# A nanobody against a Thiodiazotropha GST N-terminal domain-containing protein

The surface covered by the nanobody was made mostly of loops, with a few helical residues alongside, and mixed aromatic and aliphatic side chains with polar and acidic ones. It belonged to a GST N-terminal domain-containing protein from Thiodiazotropha.

Target sequence: MMLHWLTSLISKPLRRDPARQRQVDQQTSRLALYHFPICPYCIKVNRVIRKLNLKIEQRNAASDSNWADELQQFGGKLQTPCLKIQQQDGDRWLYESDDIIRYLRQNFATPEDLAKDPST

Starting nanobody: DVQLVESGGGLVQPGGSLRLSCAASGRNFSIYAMGWFRQAPGKEREFVVAIDSDGSTKDAVSLEGRFTISRDNAKNTVYLQINSLRPEDTAVYYCASLIRVRSGDSFADYKSAYWGQGTLVTVSS

Backbone model:
Amino acid sequence: MMLHWLTSLISKPLRRDPARQRQVDQQTSRLALYHFPICPYCIKVNRVIRKLNLKIEQRNAASDSNWADELQQFGGKLQTPCLKIQQQDGDRWLYESDDIIRYLRQNFATPEDLAKDPST
Amino acid sequence: DVQLVESGGGLVQPGGSLRLSCAASGRNFSIYAMGWFRQAPGKEREFVVAIDSDGSTKDAVSLEGRFTISRDNAKNTVYLQINSLRPEDTAVYYCASLIRVRSGDSFADYKSAYWGQGTLVTVSS
């Protein structure tokens, strides 16, 4: 009964070489996730963020009208989850949980990231 | 934060009409989808009708169009017009703010973010 729940909770986050983790943390400081806590798709994204050991700012668009305003005005629609990716030429607004997860894996589960977590 | 306060409930006769109001506090009410729900005694809360920020509406098919939602963004208020009231419409009516959680044209593509405390509608036979 509780075994599935327990195995989900004890999954280890990715461990990286410290220099790579600092580089990742610097990159993820340019990211923000627009979400709200009970949204199932937001929970799915945050589960991946935790698994990949990422530090990403959380902006609750349900509780803070300023984040909802930003999402509508600059992202183009009031829909969560949405990942804001700060870039030199402006911001990218990435919607849909599966596309966000794909982005996170492509950028932060690279061979360099995976090679530094060989032990159990 | 968004706070929602329903009003306009009361005792009405079958066949009558009633207009419920939902006053929203907070900025930018106009960007949220809004919905009405109801809960009869001993039953689970059920969806009645919703209105998106663009004014498009969705209603529960079983209600036969007797429930009409509208919004007044200048007053930060959502309305529920209930016509041809029946005893089975007796319930606590709740207003909720909704946020889209995936692409689609279904009520299932929204989740409630804030709820009001409810207003009681009683239809006496």

Residues are numbered sequentially along each chain, not by an antibody scheme. At the start, the binder's CDR1 lay against target Ala68, Asp69, Gln72 and Leu78, while CDR3 reached across target Ala62, Phe36 and Tyr41 to Gln79, Thr80 and Glu96.

All structures were computed, and every outcome reflects how a predicted interface scored, not a measurement. Each step mutated the incumbent, the best design so far, and was compared with it.

## CDR3 and the surface around target Phe36 and Tyr41

The first step changed binder Asp109 to Ala, at a position with no consistent target contact. The variant ranked far worse, and the model could not place it reliably. The contacts did not explain this, though the aspartate may have helped hold CDR3 in shape.

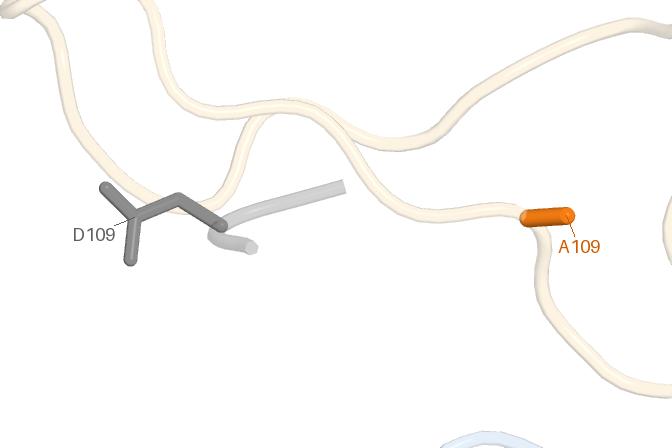
Asp109 to Ala, overlaid on the earlier pose, with the old side chain gray, the new one orange and no target residue (otherwise blue) near enough to draw. Dashes in these pictures mark polar contacts in a single prediction; only those that persist from model to model count as bonds in the text.

Binder Arg102, which lay against target Tyr41 and hydrogen-bonded to it, was mutated to Tyr. Predicted binding was much weaker, and no dependable complex emerged. A rigid phenol probably could not reproduce the reach and polar tip of arginine.

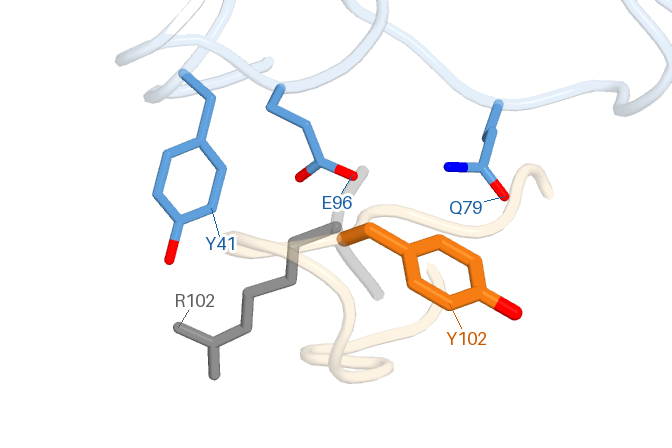
Arg102 to Tyr, with target Tyr41, Gln79 and Glu96.

Next came binder Ser112 to Leu, where the serine only grazed target Phe36 and Ile38. The mutation was predicted to be very harmful, leaving the nanobody's position uncertain. Despite the hydrophobic neighbours, leucine may have been too bulky for this part of the loop.

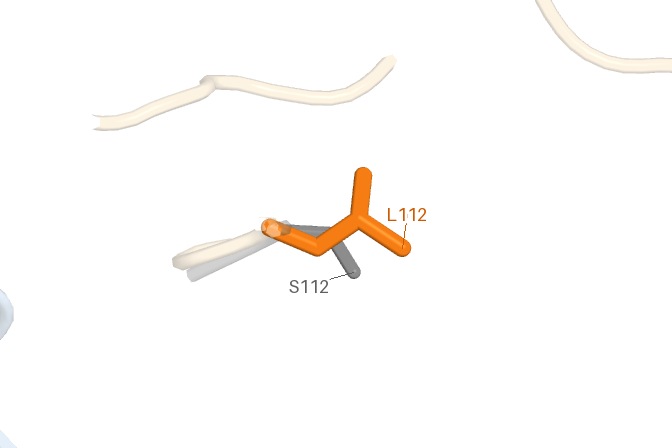
Ser112 to Leu, overlaid on the earlier pose, with no target residue near enough to draw.

Binder Val101 sat among target Phe36, Cys39 and Tyr41 and was changed to Phe. By the score, the result was far inferior. No convincing arrangement was found, plausibly because a space that fitted valine could not take a whole ring.

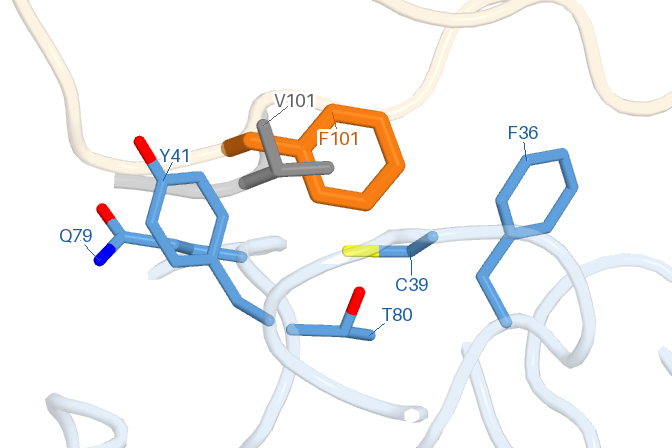
Val101 to Phe, with target Phe36, Cys39, Tyr41, Gln79 and Thr80.

Binder Arg100 to Leu altered a residue that rested on target Gln79 and shared a main-chain hydrogen bond with target Thr80. The model found this variant far less likely to bind and gave it no settled position. Leucine retains the same backbone groups, so the loss seemed to lie with the side chain.

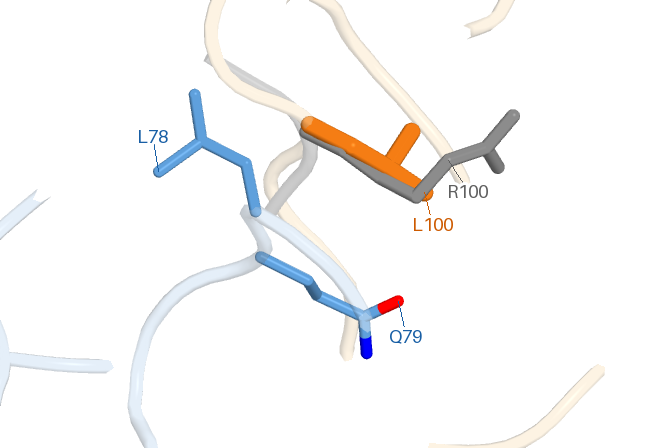
Arg100 to Leu, with target Leu78 and Gln79.

## CDR1 and the polar residues of CDR3

One step combined binder Asn28 to Gly, Ile31 to Thr and Ser103 to Gly. On the target, the asparagine had hydrogen-bonded to Asp69, the isoleucine had covered Ala68, Gln72 and Leu78, and the serine had hydrogen-bonded to Glu96. The trio ranked far worse and could not be docked with confidence. Lost contacts and looser, glycine-containing loops were both plausible causes, but no single mutation could be blamed.

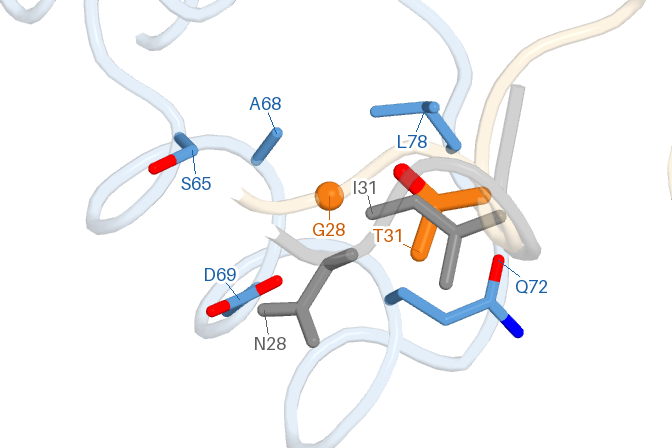
Ile31 to Thr and Asn28 to Gly, overlaid on the earlier pose, with target Ser65, Ala68, Asp69, Gln72 and Leu78.

Binder Arg102, the partner of target Tyr41, was then changed to Leu. This was predicted to be strongly harmful, and the complex was poorly defined. A leucine side chain can lie against a ring but cannot hydrogen-bond, which suggested that hydrophobic contact alone was insufficient here.

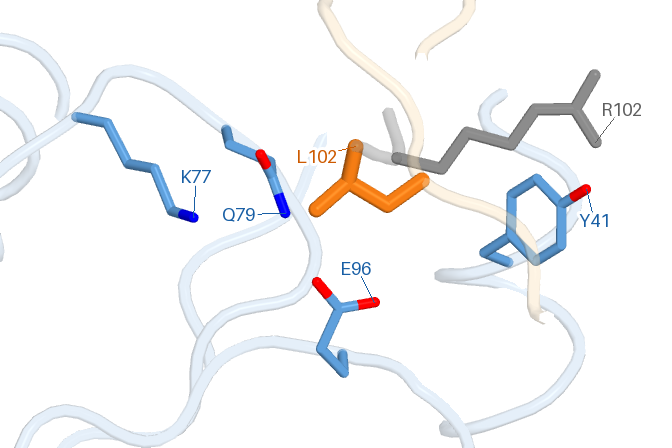
Arg102 to Leu, with target Tyr41, Lys77, Gln79 and Glu96.

Binder Arg100 to Ser put a small polar residue where arginine had met target Gln79 and Thr80. Predicted binding was far weaker, with no trustworthy pose to inspect. Since neither leucine nor serine could substitute, arginine's length or charge probably mattered.

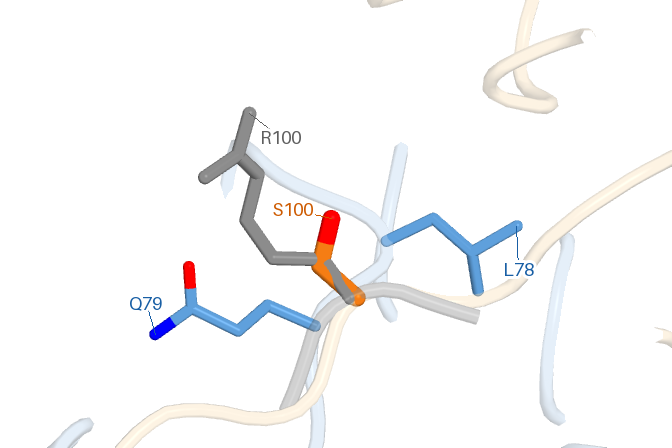
Arg100 to Ser, with target Leu78 and Gln79.

In CDR1, binder Tyr32 to Phe removed the hydroxyl from a ring that leaned on target Leu78. The variant ranked better and became the incumbent. Phe32 touched target Ala62 and Ala68 as well as Leu78, while binder Arg27 gained a salt bridge and a backbone hydrogen bond with target Asp64, plus contact with target Ser65. The less polar ring may have let CDR1 settle differently against the alanines.

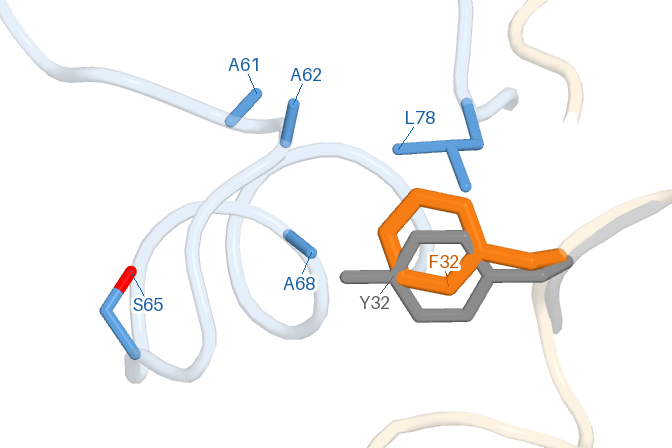
Tyr32 to Phe, with target Ala61, Ala62, Ser65, Ala68 and Leu78.

On that background came binder Arg27 to Leu, Arg100 to Tyr and Val101 to Glu. The old residues had engaged, respectively, target Asp64 and Ser65, Gln79 and Thr80, and the cluster of Phe36, Cys39 and Tyr41. The combination was greatly inferior by the score and had no reliable placement. Removing a salt bridge while pushing a carboxylate into a hydrophobic site could account for this, although the effects were not separated.

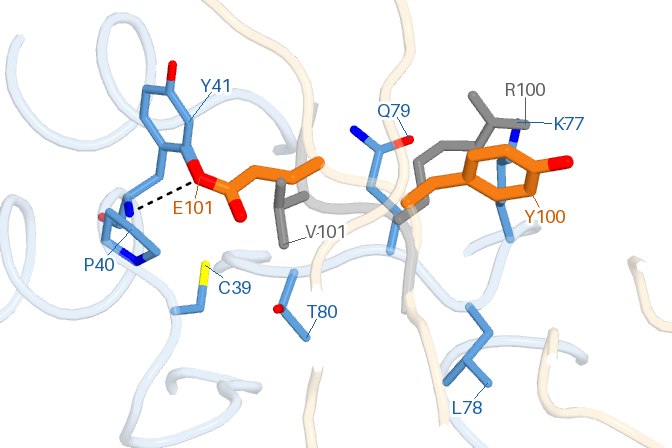
Val101 to Glu and Arg100 to Tyr, with target Cys39, Pro40, Tyr41 and Lys77 through Thr80.

## The flanks of CDR3, near target Ala62 and Phe36

Binder Ala113, which just brushed target Ala62, was mutated to Phe. By the model, this design was less likely to bind. The new ring lay on target Ala62, but binder Phe32 and Ile99 both lost that residue, and Ile99 picked up target Leu78. In this setting the ring apparently competed with its neighbours for one small surface.

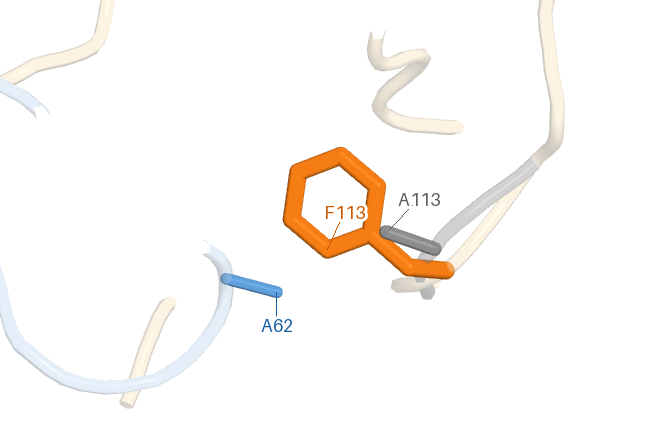
Ala113 to Phe, with target Ala62.

The following step joined binder Ile99 to Leu, Val101 to Thr and Ala113 to Met. Ile99 had spanned target Phe36 and Ala62, Val101 had occupied the cluster around target Cys39, and Ala113 had skimmed Ala62. The variant ranked far worse. Thr101 kept valine's partners, Met113 reached target Phe36 and Ala62, and Leu99 traded Ala62 for target Leu78 and Thr80. Binder Phe32 again lost Ala62, so crowding may have contributed, as may threonine's polarity.

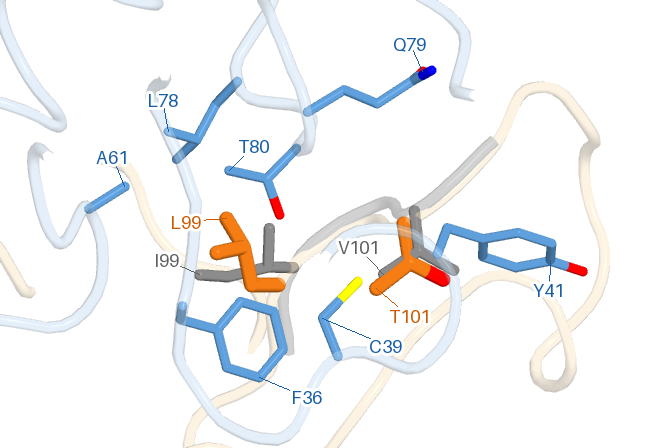
Val101 to Thr and Ile99 to Leu, with target Phe36, Cys39, Tyr41, Ala61 and Leu78 through Thr80.

Binder Lys111 to Ala shortened a side chain that, in the incumbent, rested against target Pro40. The mutation was predicted to be helpful and was carried forward with Phe32. Ala111 made only glancing contact with target Phe36 and Pro40, so new interactions did not explain the gain. Removing a flexible, charged group from beside a hydrophobic patch was a possible reason.

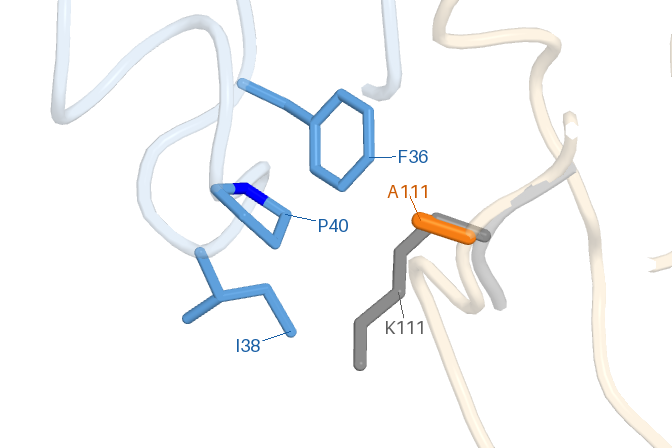
Lys111 to Ala, with target Phe36, Ile38 and Pro40.

Binder Asn28 to His, Ile99 to Asp and Ser112 to Tyr were then made together. By now Asn28 touched target Ala68 and hydrogen-bonded to the backbone of target Ser65, Ile99 lay on target Phe36, and Ser112 was at the fringe of Phe36 and Ile38. Predicted binding became much weaker, and the pose was unresolved. A charge beside Phe36 or renewed bulk at binder position 112 might have been responsible, but neither was isolated here.

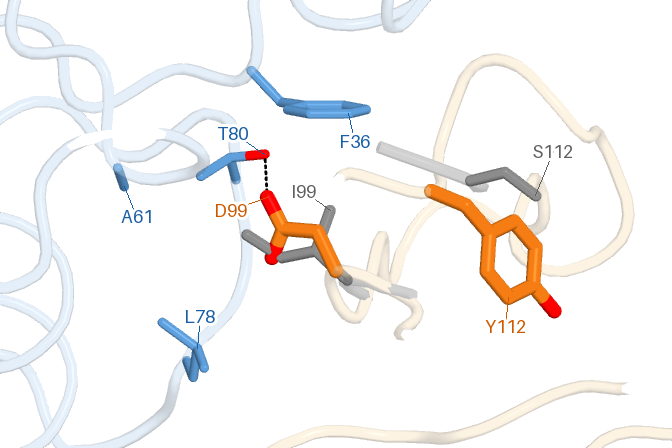
Ile99 to Asp and Ser112 to Tyr, with target Phe36, Ala61, Leu78 and Thr80.

## The target's Asp64 loop and Tyr41

Binder Gly26, in faint contact with target Asp64, was changed to Ser. The mutation was predicted to be harmless but brought no clear gain, so the incumbent stayed. Ser26 was similarly peripheral, and binder Arg27 lost its contact with target Ser65, which therefore seemed to matter little.

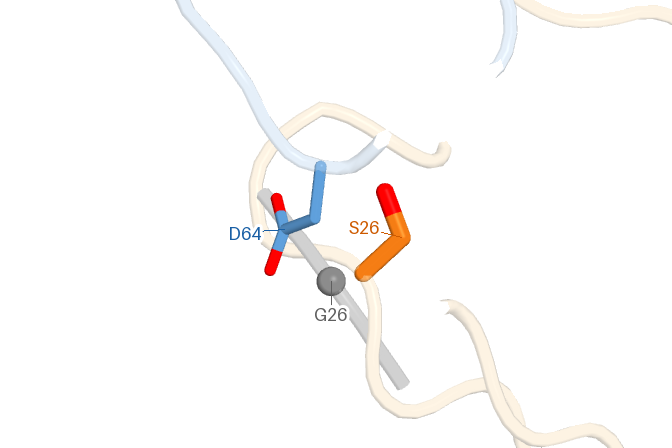
Gly26 to Ser, with target Asp64.

Binder Arg102 to Ile placed a branched hydrocarbon where arginine had both touched and hydrogen-bonded to target Tyr41. The design was far less likely to bind, by the model. Ile102 still met the ring, but without the hydrogen bond. Binder Ser103 also lost its backbone hydrogen bond to target Glu96, and binder Arg27 its salt bridge to target Asp64. Together with the tyrosine and leucine results, this suggested that arginine supported a wider polar arrangement.

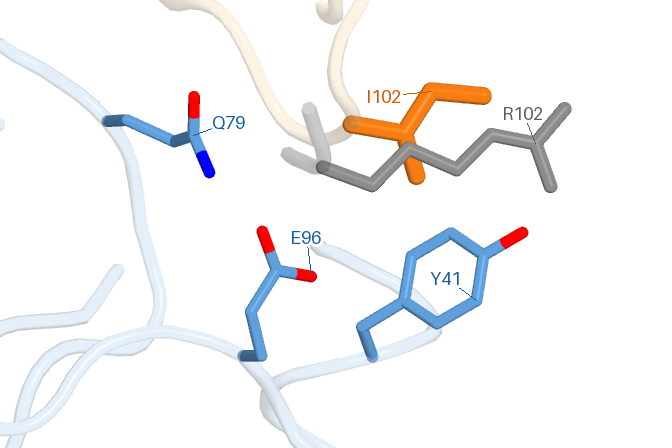
Arg102 to Ile, with target Tyr41, Gln79 and Glu96.

Binder Val101 to Ala trimmed the residue lying among target Phe36, Cys39 and Tyr41. It ranked about the same and was not adopted. Ala101 retained only the Tyr41 contact. Filling this site completely thus appeared less important than not overfilling it, as phenylalanine probably had.

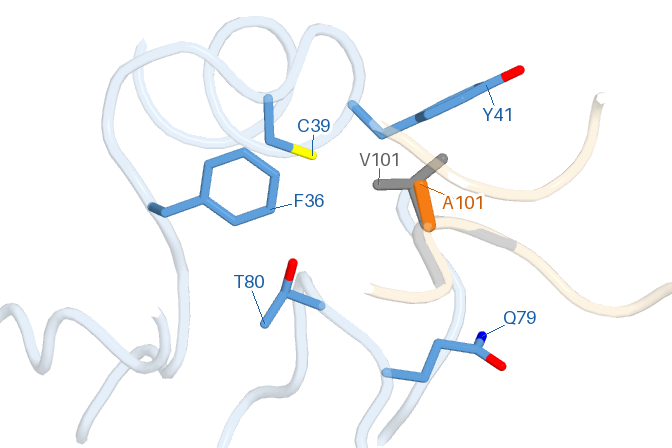
Val101 to Ala, with target Phe36, Cys39, Tyr41, Gln79 and Thr80.

Another step combined binder Asn28 to Ser, Phe32 back to Tyr and Ala113 to Phe. On the target, Asn28 had contacted Ser65 and Ala68, Phe32 had covered Ala62, Ala68 and Leu78, and Ala113 now lay against Phe36. The combination was superior by the score and became the incumbent.

Ser28 made no lasting contact. Tyr32 kept target Ala68 and Leu78 and hydrogen-bonded to the backbone of target Ala61, while Phe113 covered target Phe36 and Ala62. Binder Arg27 exchanged its bonds to target Asp64 and its contact with Ser65 for hydrogen bonds to the target backbone at Ala62 and Ser63. Phe113 had been unfavorable earlier, and may have fitted now because residue 32 no longer competed for Ala62. Ser28 and Ala111 also distinguished the two cases, however, so the credit could not be assigned.

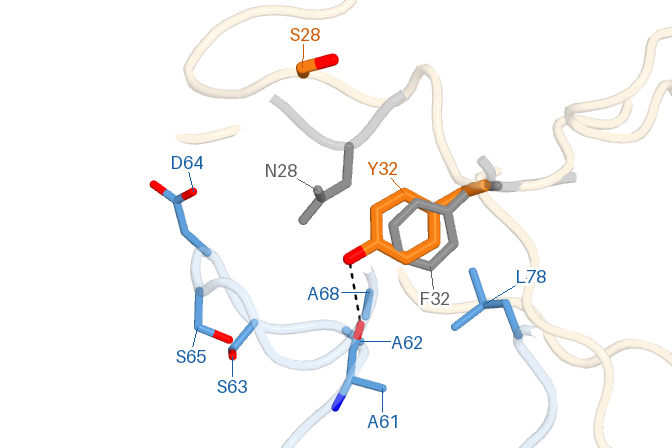
Phe32 to Tyr and Asn28 to Ser, with target Ala61 through Ser65, Ala68 and Leu78.

## The interface as a whole

That design was the best overall and ranked far better than the start. It carried Asn28 to Ser, Lys111 to Ala and Ala113 to Phe, with the original Tyr32 restored.

Final nanobody: DVQLVESGGGLVQPGGSLRLSCAASGRSFSIYAMGWFRQAPGKEREFVVAIDSDGSTKDAVSLEGRFTISRDNAKNTVYLQINSLRPEDTAVYYCASLIRVRSGDSFADYASFYWGQGTLVTVSS

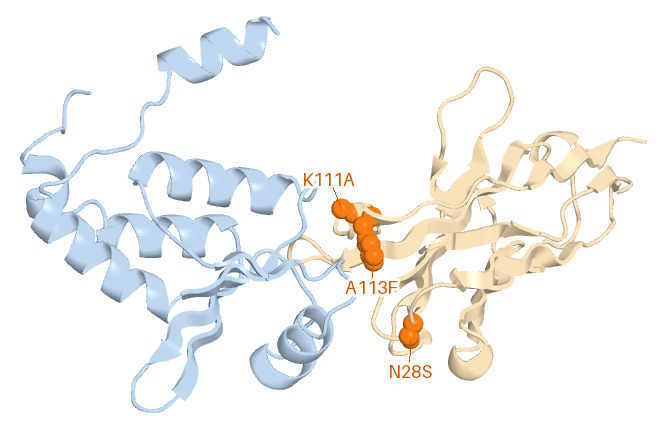
The final complex, with the target pale blue, the binder pale orange and side chains that differ from the start as orange spheres.

The predictions favored a binder that kept Arg100 along target Gln79 and Thr80, and Arg102 on target Tyr41, since every replacement tried at either position ranked far worse. Around target Phe36 and Ala62 they favored a hydrophobic face: Ile99, a small residue such as valine or alanine at 101, alanine over lysine at 111, and Phe113 in the company of Tyr32, Ser28 and Ala111.

In CDR1, the preferred designs set an aromatic residue at 32 and Ile31 against target Ala68 and Leu78, with Arg27 bonding to the target's Asp64 loop. In CDR3, Ser103 added hydrogen bonding to target Glu96. Binder Arg27, Ile31, Ile99 and Ser103 were mutated only in groups, so their individual requirements remained uncertain.

The predictions argued against removing binder Asp109, adding bulk at 101 or 112, or crowding target Ala62, and more tentatively against acidic residues at binder positions 99 and 101.